A nanobody against the ribosomal silencing factor RsfS

The surface this nanobody covered on RsfS, the ribosomal silencing factor of Mariprofundus erugo, was a stretch of beta sheet rich in aliphatic and aromatic side chains. It was bordered by a loop carrying an arginine, an aspartate and a phenylalanine, by a helical segment near the C terminus, and by a few charged residues on the strands. Every structure and outcome described here came from a model's prediction, and none from an experiment.

The target sequence: MAKDQEILEELTTAVVEALEDKKATDLLVIDVRGRCDFTDRFVLASGRSDRQLKALAQSVSEVAHRYTLPAKIEGLDAAEWLLIDLGDLVVHLFLPEVRESFQLERLWAAPAGAKSAL

The starting nanobody, numbered sequentially along the chain rather than by an antibody scheme: QVQLVESGGGLAKPGGSLRLSCVATGTGFFILVSGWYRQAPGKDRELVAEINALGNTNYADSVKGRFTISRDDAKNAVYLQMSDLKSEDTAVYYCNILVVRKSGDPLSLGTYWGQGTRVTVSS

Each variant was made from the best design so far, the baseline, and judged against it.

The first variant combined F30Y in CDR1, A53K in CDR2 and L109Y in CDR3, and the modelled complex seemed far more loosely bound. In the baseline, binder F30 lay against target V32, R35, C36 and F42, binder A53 made a backbone hydrogen bond to target R35, and binder L109 rested on target W81. The variant could not be placed reliably, so there were no new contacts to read. A lysine beside an arginine, or a hydroxyl in a greasy site, could have been costly, but I could not separate the three mutations.

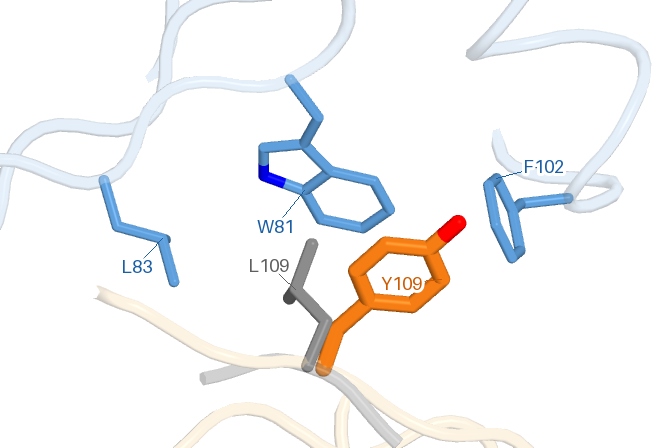
Binder L109Y near target W81, L83 and F102, overlaid on the baseline pose, with the old side chain gray, the new one orange and target residues blue. These views use one predicted model apiece and draw its polar contacts as dashes; the description keeps to bonds found in a majority of the models.

If I had to sum up the prediction for F30K, L32Y and L54I together, it would be far worse. Binder L32 had touched target F42, and binder L54 had covered target L28 and I30 on the sheet. Again no trustworthy pose emerged. I suspected the charge introduced into the largely nonpolar site of binder F30, though the bulkier tyrosine or the differently branched isoleucine could also have contributed. The starting design remained the baseline.

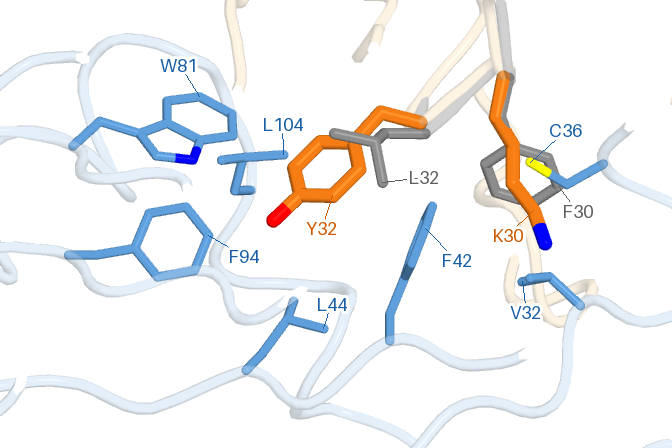
Binder L32Y and F30K overlaid on the baseline pose, with target residues including V32, C36, F42 and L104.

Following P106R in CDR3, the nanobody was expected to bind more tightly, and this variant became the baseline. The proline had leaned on target E74, and the arginine did the same, with no salt bridge at this stage. The contacts therefore did not explain the gain. A positive charge near a glutamate might have helped, as might freeing the loop from the backbone restraint of proline.

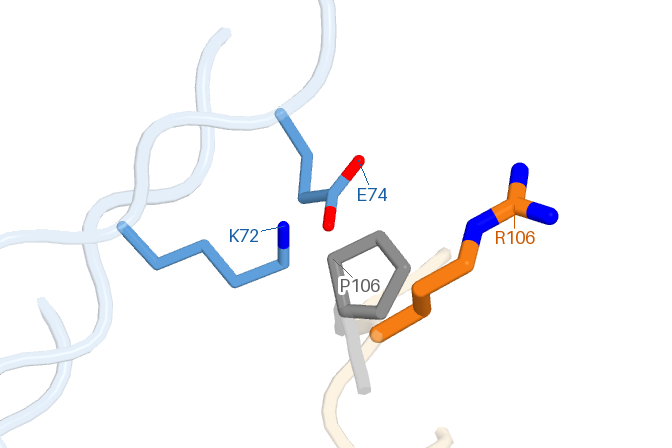
Binder P106R beside target K72 and E74.

The predicted effect of binder R106Q, judged against that baseline, was neutral. The glutamine only grazed target E74, so both the charge and most of the contact had gone at no evident cost. That suggested the earlier gain owed more to removing proline than to adding arginine. The baseline kept its arginine.

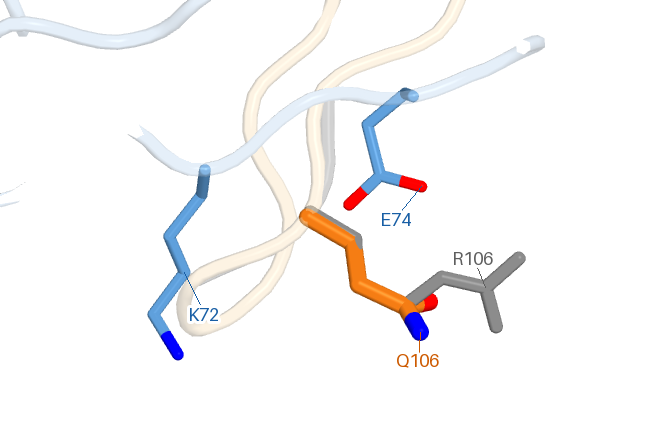
Binder R106Q beside target K72 and E74.

With T57I in CDR2 and V100L and L107F in CDR3, the nanobody bound more strongly in the model, and all three mutations were carried forward. Binder F107 kept the leucine's contacts with target F38, L83, D85 and V90, and added both packing and a backbone hydrogen bond to target E74. Binder V100 had reached target F38, F42, L83 and H92, whereas L100 touched only F38. Binder position 57 made no lasting contact before or after.

The pose also shifted, bringing binder F30 onto target F38 and binder L109 onto target L76, while binder L32 left target F42 and binder L98 left target L104. A broad aromatic ring plausibly suited this hydrophobic part of the sheet, but this variant alone could not assign the credit.

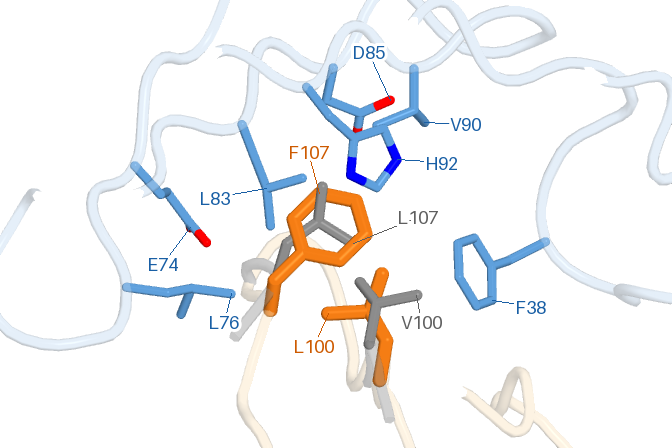
Binder L107F and V100L among target F38, E74, L76, L83, D85, V90 and H92.

With A53R in CDR2, the predicted complex seemed much more loosely bound. The alanine's backbone hydrogen bond to target R35 disappeared, and the new arginine put its positive charge close to that same residue. Binder framework R71 was no longer near target R35, but any relief from that was evidently too little. Repulsion and the lost hydrogen bond were the likely causes, a reading that also fitted the earlier variant containing A53K.

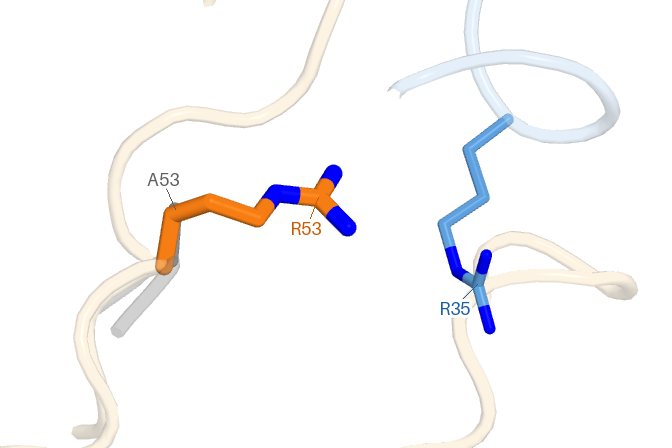
Binder A53R beside target R35, with the earlier binder overlaid on the new pose.

In a word, the prediction for N52I in CDR2 was worse. The asparagine had hydrogen bonded to the backbone of target R106, L107 and A109, around the end of the helical segment, and had also lain against target L107. Isoleucine has no polar side-chain atoms to make such bonds, and it settled against target Q103 instead. The pose moved, and binder V33 lost its contact with target L107. I inferred that this exposed backbone needed a polar partner, and the asparagine stayed.

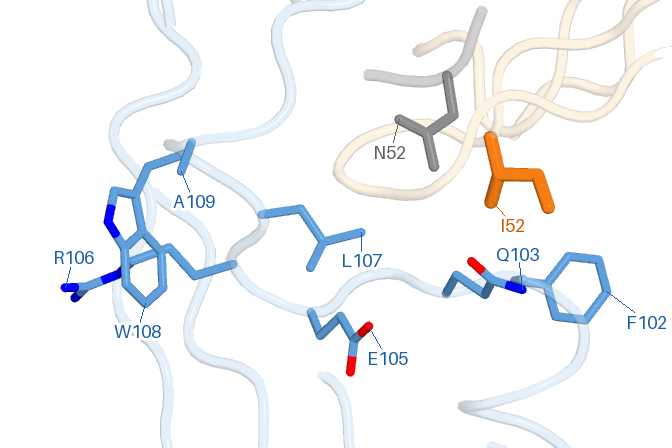
Binder N52I with target residues including Q103, R106, L107 and A109.

Following F29Y in CDR1, the nanobody was predicted to hold the target more tightly, and the tyrosine joined the baseline. The phenylalanine had only brushed target D37 and F38, and the tyrosine made similarly faint contact along target R35, C36, D37 and F38. Elsewhere, binder R106 gained a salt bridge with target E74. A hydroxyl may have suited the polar edge of the target loop, but such light contacts did not settle the reason.

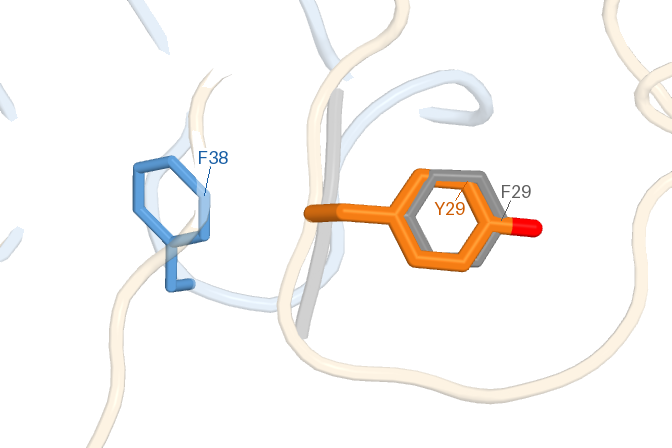
Binder F29Y beside target F38.

The computed effect of L100V, which restored the original CDR3 residue, was a large reduction in binding. The leucine had rested on target F38, while the valine touched target F42 and H92. Binder L32 regained target F42 and binder L98 picked up target F102, but binder L32 and L54 both lost target W108, and binder N52 lost its hydrogen bond to the backbone of target A109. This isolated one member of the earlier triple mutation and showed that leucine mattered in the current background. Its longer reach may have seated the nanobody so that the other loops could engage the end of the helix.

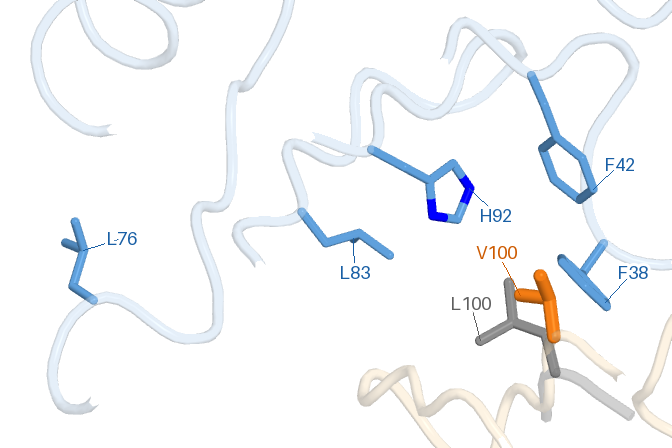
Binder L100V among target F38, F42, L76, L83 and H92.

After F30L, N52S and L54K together, modelled binding was far weaker. In the baseline, binder F30 contacted target V32, R35, C36, F38 and F42, binder N52 held the backbone at the helix end, and binder L54 lay among target L28, I30, W108 and A110. The variant had no dependable pose. It had removed a ring, shortened a hydrogen-bonding side chain and put a charge in a hydrophobic patch, and any of these might have done the damage.

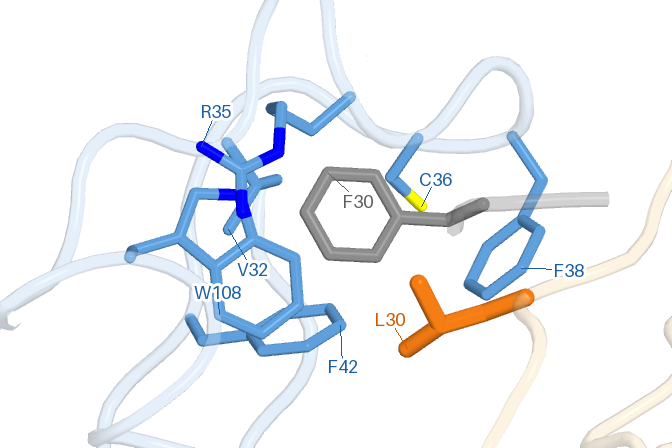
Binder F30L with target V32, R35, C36, F38, F42 and W108.

With F30S alone, the computed complex seemed far less tightly bound. The serine still touched target C36 and F38 but no longer reached V32, R35 or F42. A new backbone hydrogen bond between binder Y29 and target D37 did not make up the difference. Here the loss could be traced to one position, and the simplest inference was that the site needed a large nonpolar side chain to fill it. The phenylalanine was retained.

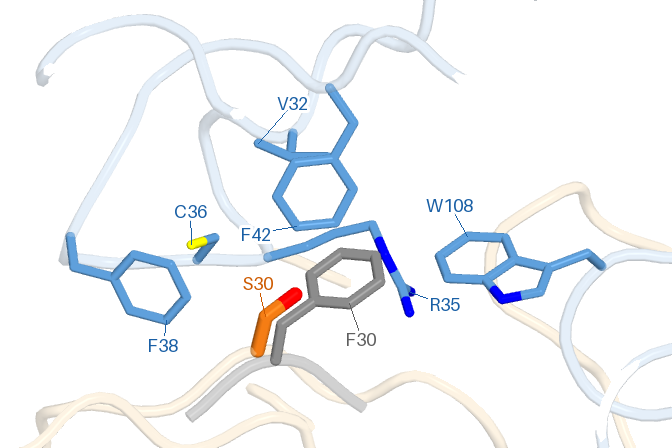
Binder F30S with target V32, R35, C36, F38, F42 and W108.

For G28S in CDR1 with K102R and F107Q in CDR3, my short summary of the prediction would be much worse. Binder S28 preserved the backbone hydrogen bond to target D37. Binder R102 stayed against target F38 but lacked the lysine's salt bridge to target D85. Binder Q107 kept target F38, L83 and V90 and found a hydrogen bond to H92, while giving up E74 and D85.

The pose shifted too. Binder F30 exchanged target F38 for I30, binder L98 and L100 gained target F102 and F42 respectively, binder L32 lost target W108, and binder E50 lost its salt bridge to target R106. A polar amide in place of the ring and the missing salt bridges were all plausible causes, but none was isolated.

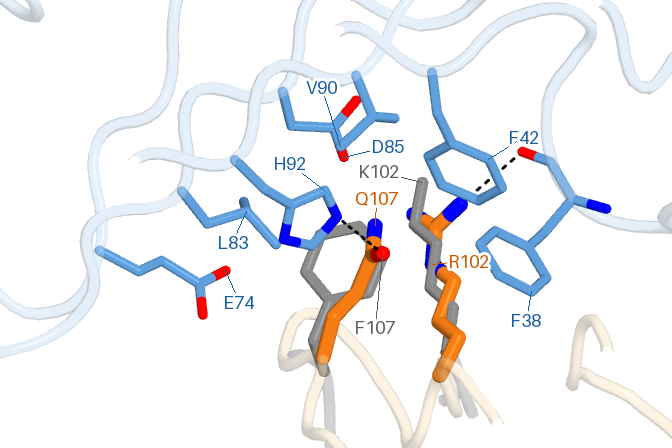
Binder F107Q and K102R among target F38, F42, E74, L83, D85, V90 and H92.

Following R106T in CDR3, the nanobody was expected to bind about as tightly as the baseline, which stayed unchanged. The arginine's packing and salt bridge with target E74 gave way to glancing contacts with target K72 and E74, and binder N56 picked up target P111. As with glutamine, a neutral residue served about equally well, so the salt bridge seemed to add little.

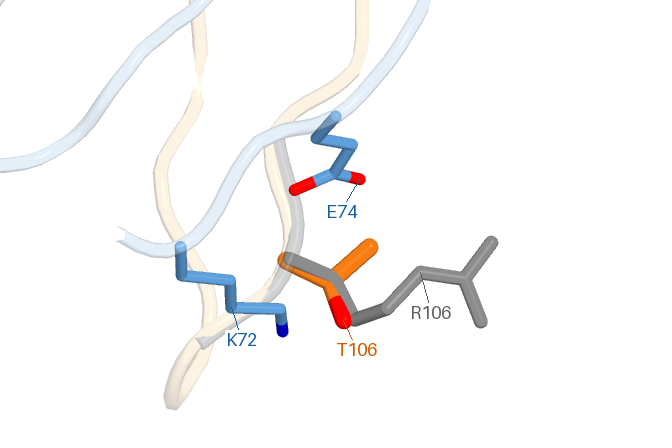
Binder R106T beside target K72 and E74.

The effect of T27N in CDR1 on predicted binding was neutral, and it was not adopted. Threonine and asparagine both just skimmed target D37, and the contact between binder N56 and target P111 appeared again. Exchanging small polar residues at the rim probably left little for the target to distinguish.

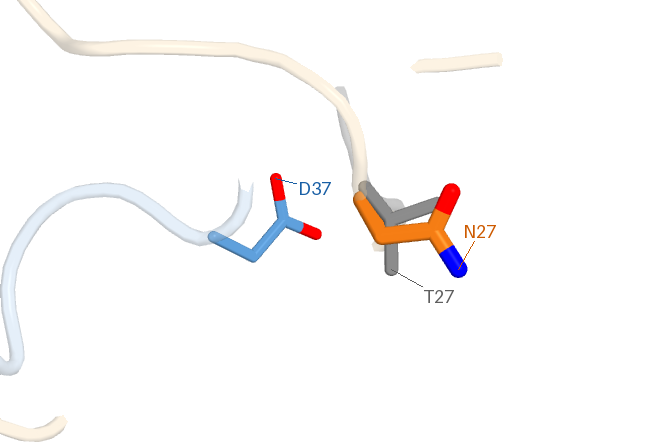
Binder T27N beside target D37.

After D105G in CDR3, the nanobody bound about as strongly as before in the model. The aspartate had lain against target K72 and formed a salt bridge with it, whereas the glycine made a backbone hydrogen bond to that lysine. The bridge from binder R106 to target E74 also went, and binder N56 again touched target P111. Such ion pairs may have been worth little because water competes for them, or the new contacts may have compensated. The baseline kept the aspartate.

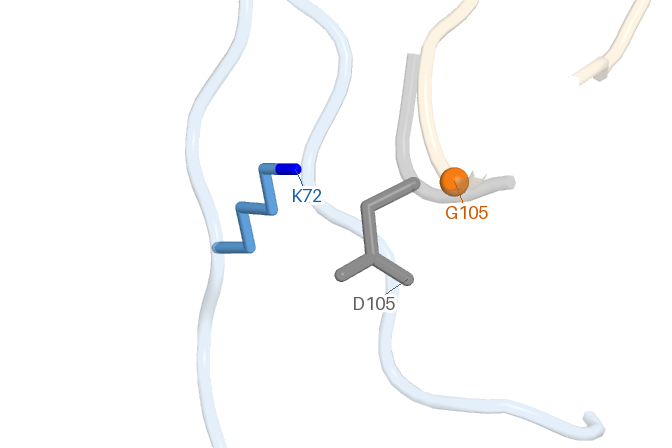
Binder D105G beside target K72.

With L54T and G55R in CDR2 and R106P in CDR3, the modelled complex seemed more loosely bound. Binder T54 traded the leucine's packing against target L28, I30, W108 and A110 for hydrogen bonds to the backbone of target W108 and A109. Binder G55 had scarcely touched target P111, and its replacement brought a positive charge near target R35. Binder P106 still met target E74, without the salt bridge.

Elsewhere, binder A53 and N56 gained target W108 and P111 respectively, binder D105 came near the like-charged target E74, and binder L100 lost target F38. Reduced hydrophobic cover, repulsion and the returning proline could each have contributed, and none of the mutations was kept.

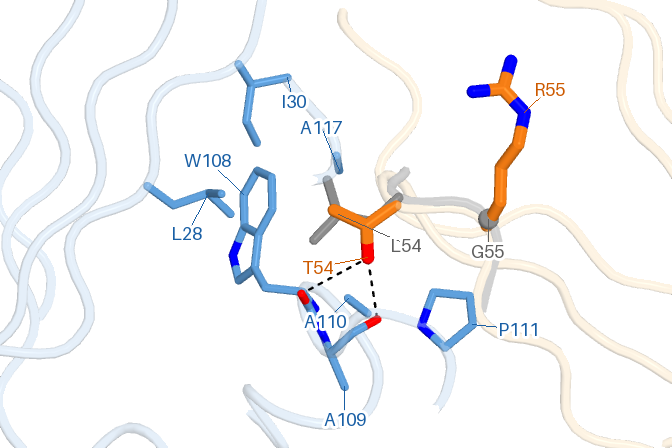
Binder L54T and G55R with target residues including L28, I30, W108, A109, A110 and P111.

The best design overall carried F29Y, T57I, V100L, P106R and L107F, and was predicted to bind far better than the starting nanobody.

Its sequence: QVQLVESGGGLAKPGGSLRLSCVATGTGYFILVSGWYRQAPGKDRELVAEINALGNINYADSVKGRFTISRDDAKNAVYLQMSDLKSEDTAVYYCNILVLRKSGDRFSLGTYWGQGTRVTVSS

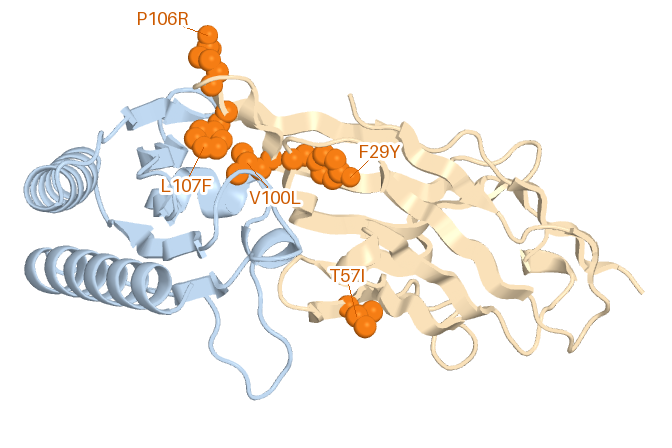
The whole final complex, with the target pale blue, the binder pale orange and the side chains that differ from the start as orange spheres.

Taken together, the predictions favored a binder that covered the target's sheet and its loop residue F38 with large nonpolar side chains. The clearest evidence was for phenylalanine at binder position 30 and leucine at 100. Binder F107 and L54 fitted the same picture, although they were only ever changed alongside other residues. Around that core, the predictions favored asparagine at binder position 52 to hydrogen bond with the backbone at the helix end, alanine at 53 beside target R35, and tyrosine over phenylalanine at 29. Binder K102 paired with target D85, but its worth was not tested alone.

Binder positions 27 and 105 tolerated the substitutions tried, and 106 accepted arginine, glutamine or threonine about equally. The predictions argued against proline at binder position 106, added positive charge near target R35, a nonpolar replacement for binder N52, and smaller or more polar side chains in the hydrophobic core of the interface.